Q: The target is a STAS/SEC14 domain-containing protein from Flavobacteriaceae: MRDKLTFEFGEVSIFENYIIVVMNEGIIVEPKYNDDLIEMRDTYFYDRPFGYISHRKNSYSVDPKIYFETSKIFNLVAFAIVSVNEINIDNSNLEQKFLKQPIKKFTSLPEAVEWIESLV

The starting antibody Fv is: VH: QVQLVQSGAEVKKPGASVKVSCKGSGYTFRRSFIHWVRQAPGQRLEWIGEINLFLGVTYYNQKFKGRVTLTVDISASTAYMELSSLRSEDTAVYYCARDPGGRPDGLAFDVWGQGTLVTVSS VL: DVVMTQSPLSLPVTPGEPASISCRSSQSLYSENTYAILNWYLQKPGQSPQLLIYGVSNRFSGVPDRFSGSGSGTDFTLKISRVEAEDVGVYYCMQWNVLPATFGQGTKVEIK

Predicted complex (target, then binder):
């Protein structure tokens, strides 16, 4: 782990080729949080590809249309969802409608990391 | 000084293919997307697709399914659109346009190429 | 696909007078927690389109302050407070909240 950042929406762990995002309990995910993601990208992944791992430990709400804005991040390669909760996994189907990048669901963080590493 | 310069007009027969180039200058070409948009005579602008210049990943309007291919030569700072199985209704001016990428505020198509007329006639 | 409908399709104007162009989407471009990605472009005679307004109301760099955009949901408006001769051309709205990106029919603004 290269760094760990705390934002209003949650915590981002920075690795060489990917990030792991854990949203805070009860947060409503908003488009303004993409600004924080862009700033993080410019700091840690300026001219390098990276993967995004959503580690869904907590309950939170998201308008899935914001993932279209996330899809505009030019060096984001893939999006992994890690959850043991079927409700959180079911919501990822809505995210597929708006993300252009490959998206895959996992119940194991190490497996998600392996998949992301194979794509970067 | 940011520019997109396209290749010249083309005349094609039905069933042929056309490849239009779009060369970028004055900015970091690979940190962006190129979109392709066409305008048939007397008709509205129509989005064809996009290419992520960093990753090479493409997304196409389903209307052009199987007929369009977007590519890039990063070393030449040039994007390409190839449209195959041409029909008379494909006669249009074809534009490339830049998306500077990663902007949540809707900033897109801020720089356009000059357009390339493609005429499809028997 | 989201259908964008512009009104009027033809707008003859007298220099110095205001102009207003309407753009309506077939579905809401605005929901809780998202921005409308609704842009306005001007295509002057013989030229490529140029960006005027992005994200409903943001003027692009170098665009005069006589241009303003507003709206929400399904209804959006471009206003020109005082039309100048250089403002002639065809104005297009475009949405990009939902792929594919889609444009309105265009509004031809011309000096009468």
């Amino acid at each position: 782990m290269r760094d760990k950042l705390t934002f209003e929406f949650g915590e981002v762990s920075i690795f060489e080729n990917y990030i792991i995002v854990v949203m805070n309990e009860g947060i409503i995910v908003e488009p303004k949080y993409n600004d924080d993601l862009i700033e993080m990208r410019d700091t840690y992944f300026y001219d390098r590809p990276f993967g995004y791992i959503s580690h869904r430990k907590n309950s939170y709400s998201v308008d899935p249309k914001i993932y279209f804005e996330t899809s505009k991040i030019f060096n984001l390669v893939a999006f992994a969802i890690v959850s043991v909760n079927e409700i959180n996994i079911d919501n990822s189907n809505l995210e597929q409608k708006f993300l252009k990048q490959p998206i895959k669901k996992f119940t194991s963080l190490p497996e998600a990391v392996e998949w992301i590493e194979s794509l970067v | 000084q940011v520019q997109l310069v396209q290749s010249g007009a083309e005349v094609k027969k039905p069933g042929a293919s056309v490849k239009v180039s779009c060369k970028g200058s004055g900015y970091t070409f690979r940190r962006s997307f190129i979109h392709w948009v066409r305008q048939a005579p007397g008709q509205r602008l129509e989005w064809i697709g996009e290419i992520n210049l960093f990753l090479g990943v493409t997304y196409y309007n389903q209307k052009f399914k199987g007929r369009v291919t977007l590519t890039v030569d990063i070393s030449a700072s040039t994007a390409y659109m190839e449209l195959s199985s041409l029909r008379s209704e494909d006669t249009a001016v074809y534009y490339c346009a830049r998306d500077p990428g990663g902007r949540p505020d809707g900033l897109a198509f801020d720089v356009w190429g000059q357009g390339t007329l493609v005429t499809v006639s028997s | 696909d989201v259908v964008m409908t512009q009104s009027p399709l033809s707008l003859p104007v007298t220099p110095g007078e205001p102009a207003s162009i309407s753009c309506r989407s077939s579905q809401s471009l605005y929901s809780e927690n998202t921005y409308a990605i609704l842009n306005w472009y001007l295509q002057k005679p013989g030229q490529s389109p140029q960006l005027l307004i992005y994200g409903v109301s943001n003027r692009f760099s170098g665009v005069p302050d006589r241009f303003s955009g507003s709206g929400s949901g399904t209804d959006f408006t471009l206003k020109i407070s005082r039309v100048e001769a250089e403002d002639v051309g065809v104005y297009y709205c475009m949405q990009w909240n939902v792929l594919p990106a889609t444009f309105g029919q265009g509004t031809k603004v011309e000096i009468k």

A: All effects on binding are estimated from computed structures, and neither has been checked by experiment.

Q: Numbering sequentially along the binder's heavy (HC) and light (LC) chains, what does HC Glu50Tyr do?

A: It is predicted to be very damaging. HC Glu50 forms a salt bridge with target Lys100, which neutral tyrosine cannot replace. That explanation is an inference, since the variant has no reliable placement on the target.

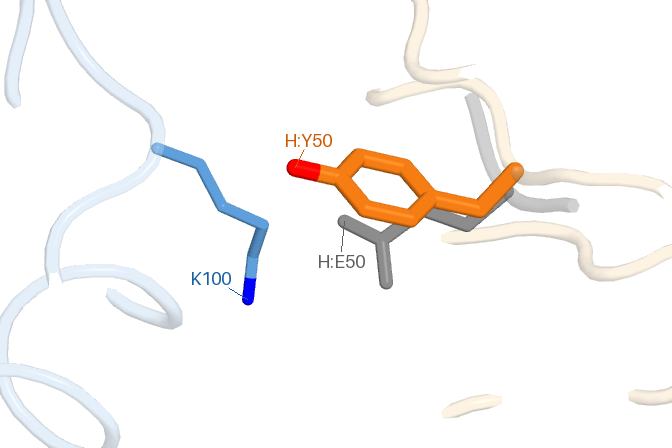
HC Glu50Tyr near target Lys100, with the old side chain gray, the new one orange and the target blue. Each close-up shows one of several predicted models, with close polar atoms joined by dashes; the text goes by what most predictions agree on, which may be fewer bonds.

Q: And HC Tyr59Arg + LC Tyr35Met + LC Trp96Met?

A: This scores far below the start. The original aromatics rest against target Lys100, Pro31, and Phe68 with Lys72, respectively. The new complex is too uncertain to interpret, and the mutations' effects cannot be separated here.

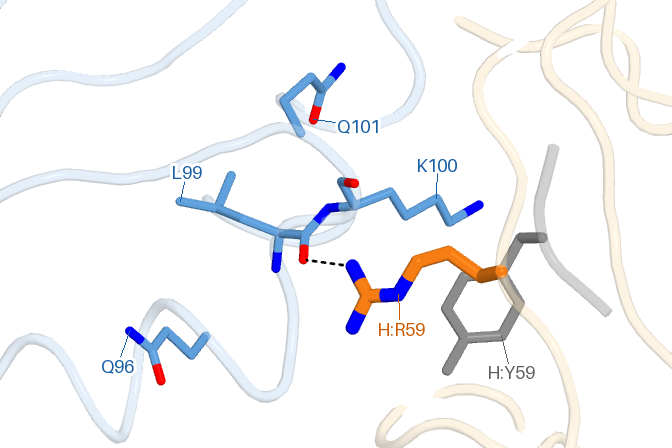
HC Tyr59Arg with target Gln96, Leu99, Lys100 and Gln101.

Q: What about HC Phe54Leu?

A: A large predicted loss. The ring lies against target Asp47, Arg48, Pro49, Phe74 and Asn75. Leucine may be too small to cover that patch, though no dependable pose emerges.

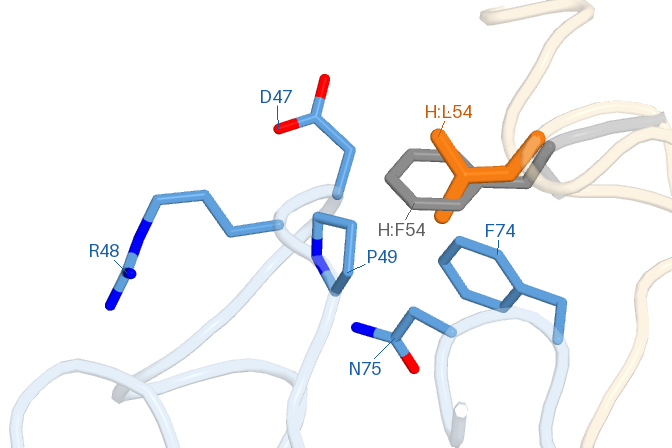
HC Phe54Leu with target Asp47, Pro49 and Phe74.

Q: How does HC Val57Leu fare?

A: It comes out ahead in the prediction and becomes the incumbent. Valine has no consistent contact, while the longer leucine just reaches target Gln101. Extra reach may help, but so faint a contact explains little.

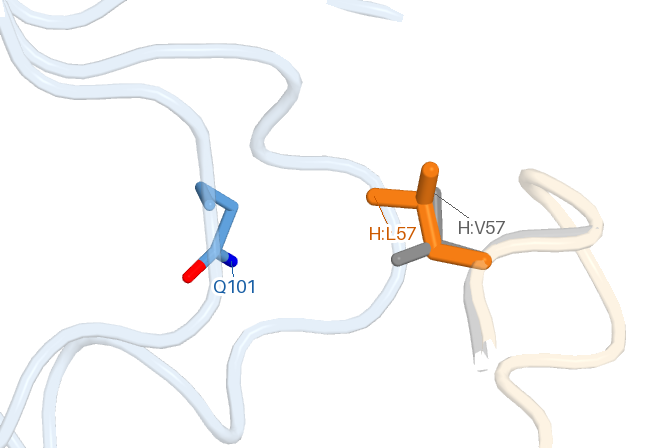
HC Val57Leu beside target Gln101.

Q: What does HC Glu50Tyr do on this background?

A: It falls far behind the incumbent in the prediction. Glutamate both packs and pairs its charge with target Lys100, whereas tyrosine again leaves the pose uncertain. Lost charge or added bulk could be responsible.

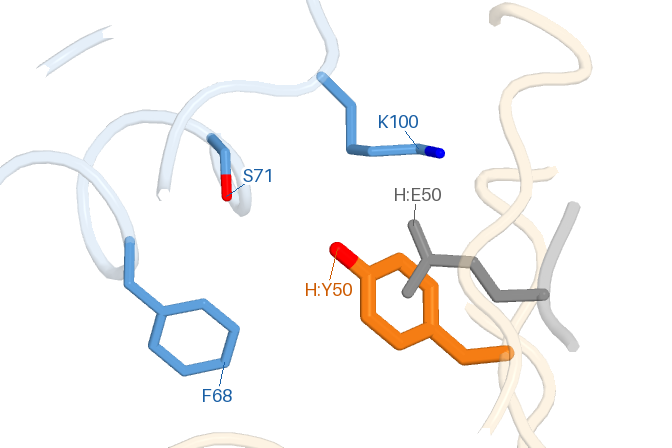
HC Glu50Tyr with target Phe68, Ser71 and Lys100.

Q: And LC Trp96Tyr?

A: The modelled interaction gets much stronger, making this the incumbent. Tyrosine keeps tryptophan's packing against target Phe68 and Lys72 and adds a hydrogen bond to Lys72. Salt bridges appear from HC Glu50 to target Lys72 and from HC Arg103 to target Glu69, although HC Glu50 stops packing against target Lys100, and HC Phe54 against target Arg48. The smaller, hydroxyl-bearing ring probably lets polar partners gather around Lys72.

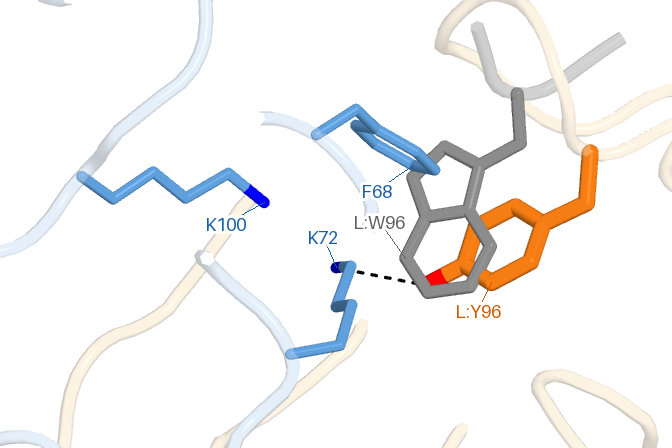
LC Trp96Tyr with target Phe68, Lys72 and Lys100.

Q: What comes of HC Leu107Val + LC Asn33Asp + LC Tyr35Pro?

A: A large predicted loss. HC Leu107 packs against target Glu69 and Lys72, but valine only grazes the lysine. LC position 33 stays peripheral, and LC position 35 trades target Pro31 packing and an Asp35 hydrogen bond for contact with Lys65. The pose shifts, and HC Glu50 loses its bridge to target Lys72.

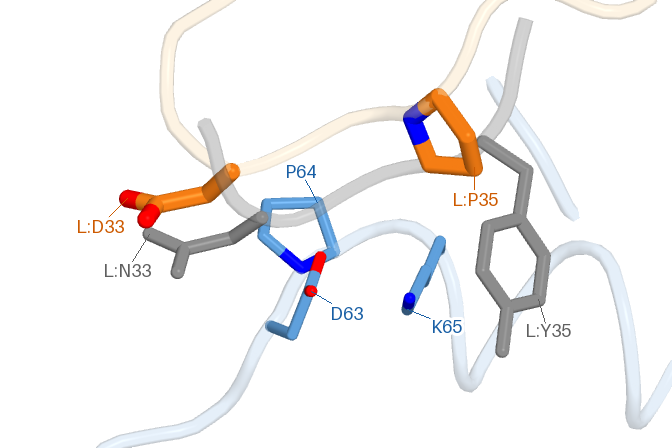
LC Tyr35Pro and LC Asn33Asp near target Asp63, Pro64 and Lys65, with the old binder overlaid on the new pose.

Q: How about HC Arg31Phe?

A: It scores far below the incumbent. Arginine bridges to target Asp42 and Asp47 and hydrogen-bonds to the Tyr46 backbone. Phenylalanine retains only packing against Asp47 and Phe74. Those polar bonds apparently outweigh any repulsion from nearby target Arg41.

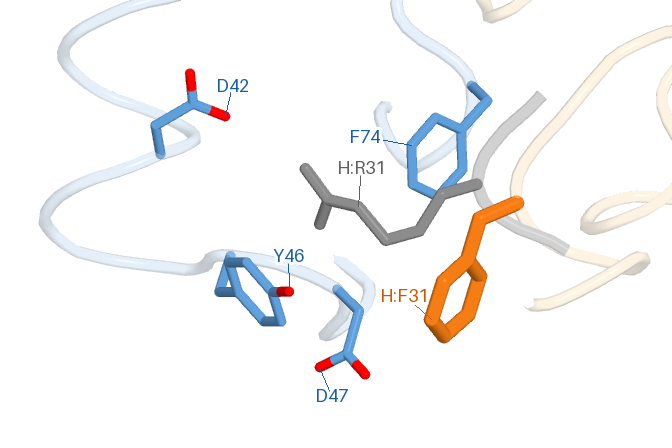
HC Arg31Phe with target Asp42, Tyr46, Asp47 and Phe74.

Q: And HC Phe33Ile + LC Ile37Arg + LC Leu99Ala?

A: The modelled interaction gets much weaker. HC position 33 loses most of its packing against target Lys72 and Phe74, and the pose moves. LC position 37 leaves target Phe68 for a salt bridge with Glu69, but brings positive charge close to Lys72. LC Ala99 still meets target Phe68, as leucine does. Lost packing and repulsion may both contribute.

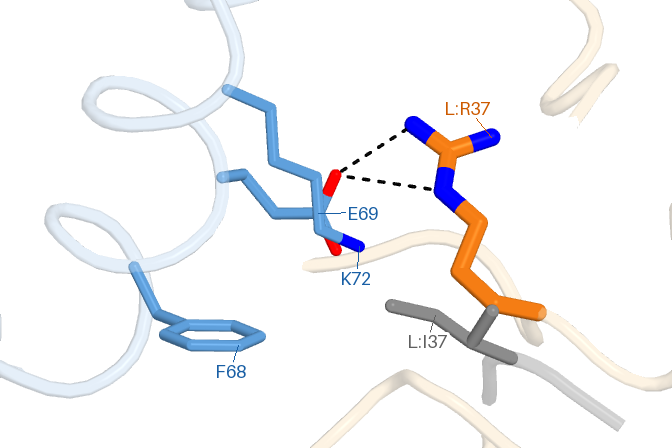
LC Ile37Arg with target Phe68, Glu69 and Lys72.

Q: What about HC Arg30Thr + LC Asn33Asp + LC Tyr96Met?

A: Together they are predicted to be very damaging. HC position 30 brushes target Phe74 either way, and LC position 33 loses its faint contacts. LC Met96 only skims target Phe68, giving up the packing and hydrogen bond with Lys72. That is a plausible cause, though this step does not isolate it.

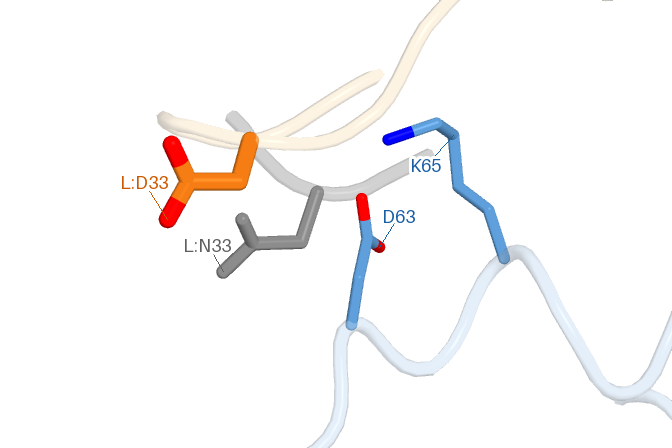
LC Asn33Asp near target Asp63 and Lys65, with the old binder overlaid on the new pose.

Q: How does HC Phe54Tyr + LC Tyr35Trp + LC Ile37Leu do?

A: It comes out far behind in the prediction. HC Tyr54 loses packing against target Asp47, and LC Leu37 lets go of target Phe68. LC Trp35 keeps target Pro31 and reaches Glu69, but lacks the Asp35 hydrogen bond. HC Arg103 also loses its bridges to target Asp35 and Glu69. Even conservative mutations, combined, can seemingly spoil a close fit.

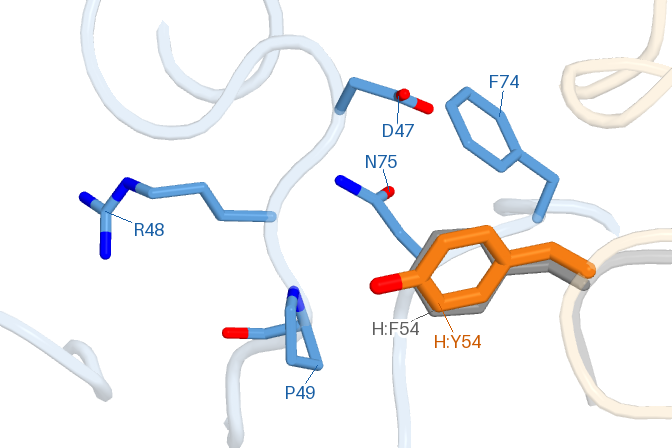
HC Phe54Tyr with target Asp47, Pro49, Phe74 and Asn75.

Q: And HC Leu53Pro?

A: A large predicted loss. Neither residue has a steady contact, so the effect is presumably indirect. Proline restricts the backbone and may reshape the loop. Elsewhere, HC Arg31 loses its hold on target Tyr46, and new salt bridges do not appear to compensate.

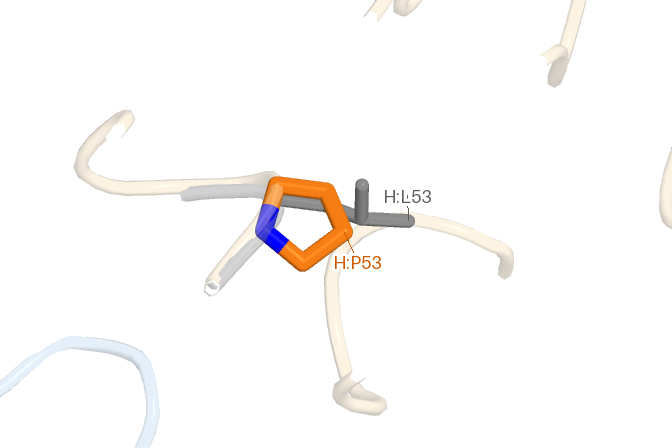
HC Leu53Pro, with no target residue near enough to draw.

Q: What does HC Tyr59Arg do alone?

A: It scores far below the incumbent. Tyrosine lies against target Lys100, where arginine would put like charges together. With no trustworthy pose, repulsion remains an inference, but this mutation may have sufficed to sink the second step.

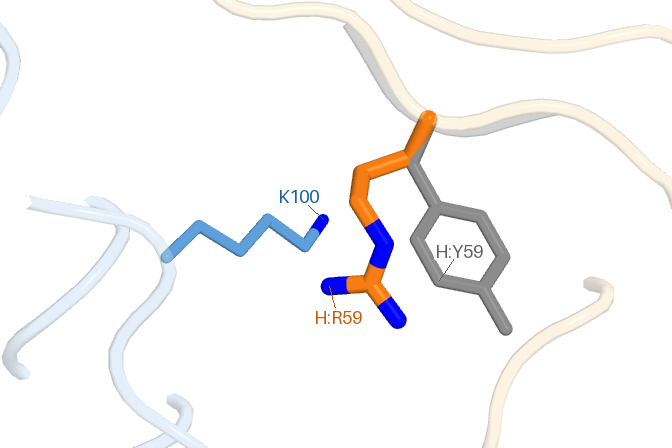
HC Tyr59Arg near target Lys100, with the variant overlaid on the earlier design's pose.

Q: And LC Tyr35Pro alone?

A: The modelled interaction weakens sharply. Proline keeps neither the packing against target Pro31 nor the hydrogen bond to Asp35. The bridges from HC Glu50 to target Lys72 and from HC Arg103 to target Glu69 also vanish, suggesting that this tyrosine steadies the wider interface.

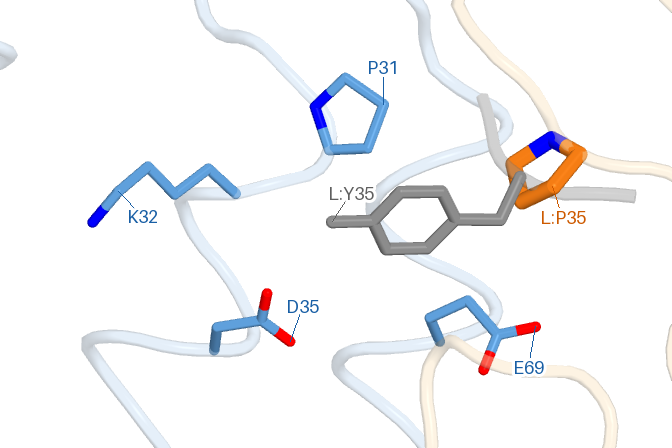
LC Tyr35Pro with target Pro31, Lys32, Asp35 and Glu69.

Q: What comes of HC Arg30Lys + HC Leu55Ile + HC Pro100Leu?

A: The set is predicted to be advantageous and becomes the incumbent. HC position 30 moves its light contact from target Phe74 to Asp47. HC position 55 exchanges packing against target Val77 for glancing contacts along Phe74 to Val77 and with Gln101. HC Leu100 just reaches target Phe74, unlike proline, and HC Phe54 regains target Arg48. These small changes offer no clear explanation, and no single mutation can be credited.

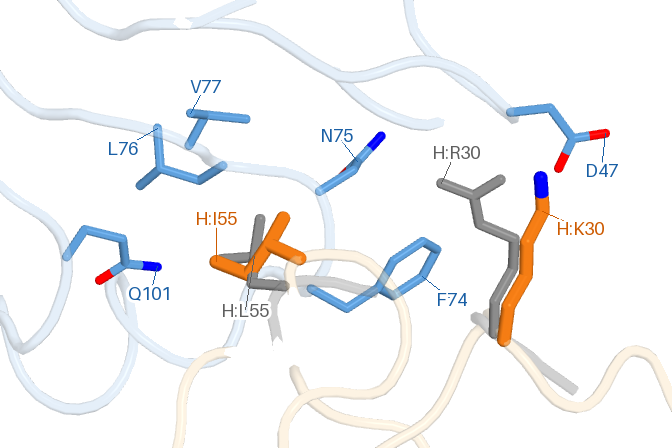
HC Leu55Ile and HC Arg30Lys with target Asp47, Phe74, Val77 and Gln101.

Q: How about HC Phe54Val?

A: It is predicted to be very damaging. Of the target patch under the ring, valine keeps only Phe74, and HC Asn52 stops packing against that residue. Together with the leucine result, this suggests that the site needs a broad ring as well as hydrophobicity.

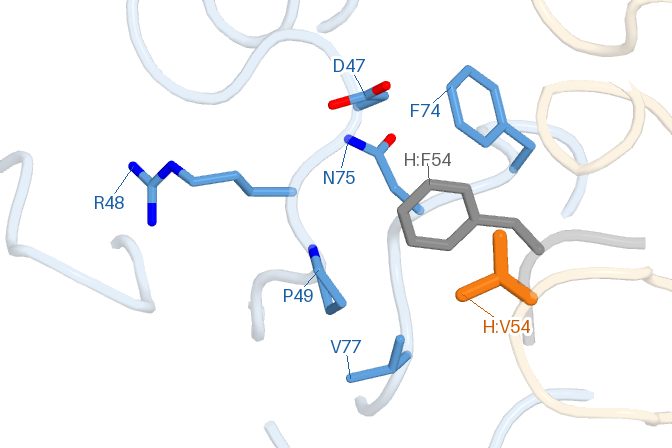
HC Phe54Val with target Asp47, Arg48, Pro49, Phe74 and Asn75.

Q: Which design is best overall?

A: The incumbent, predicted to be far ahead of the start, carries HC Arg30Lys + HC Leu55Ile + HC Val57Leu + HC Pro100Leu + LC Trp96Tyr: VH: QVQLVQSGAEVKKPGASVKVSCKGSGYTFKRSFIHWVRQAPGQRLEWIGEINLFIGLTYYNQKFKGRVTLTVDISASTAYMELSSLRSEDTAVYYCARDLGGRPDGLAFDVWGQGTLVTVSS VL: DVVMTQSPLSLPVTPGEPASISCRSSQSLYSENTYAILNWYLQKPGQSPQLLIYGVSNRFSGVPDRFSGSGSGTDFTLKISRVEAEDVGVYYCMQYNVLPATFGQGTKVEIK

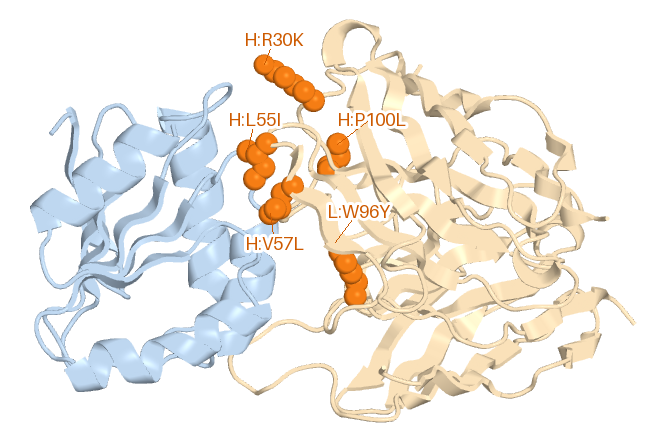
The final complex, with the target pale blue, the binder pale orange and the changed side chains as orange spheres.

Q: What does this target want from a binder?

A: The predictions favor surrounding target Phe68, Lys72 and Phe74 with packing from HC Phe33, HC Leu107, LC Ile37 and LC Leu99. Target Lys72 also takes polar partners: LC Tyr96, acidic HC Glu50 and the HC Gly102 backbone.

Around that core, they favor HC Arg31 at target Tyr46 and Asp47, and aromatic rings elsewhere: HC Phe54 across target Pro49 and Phe74, HC Tyr59 at target Lys100, and LC Tyr35 at target Pro31 and Asp35. HC Leu57 adds packing against target Lys100 and Gln101.

They disfavor replacing those rings with aliphatic side chains, swapping the charged anchors for aromatics, placing positive charge beside the target's lysines, and putting proline at HC position 53 or LC position 35.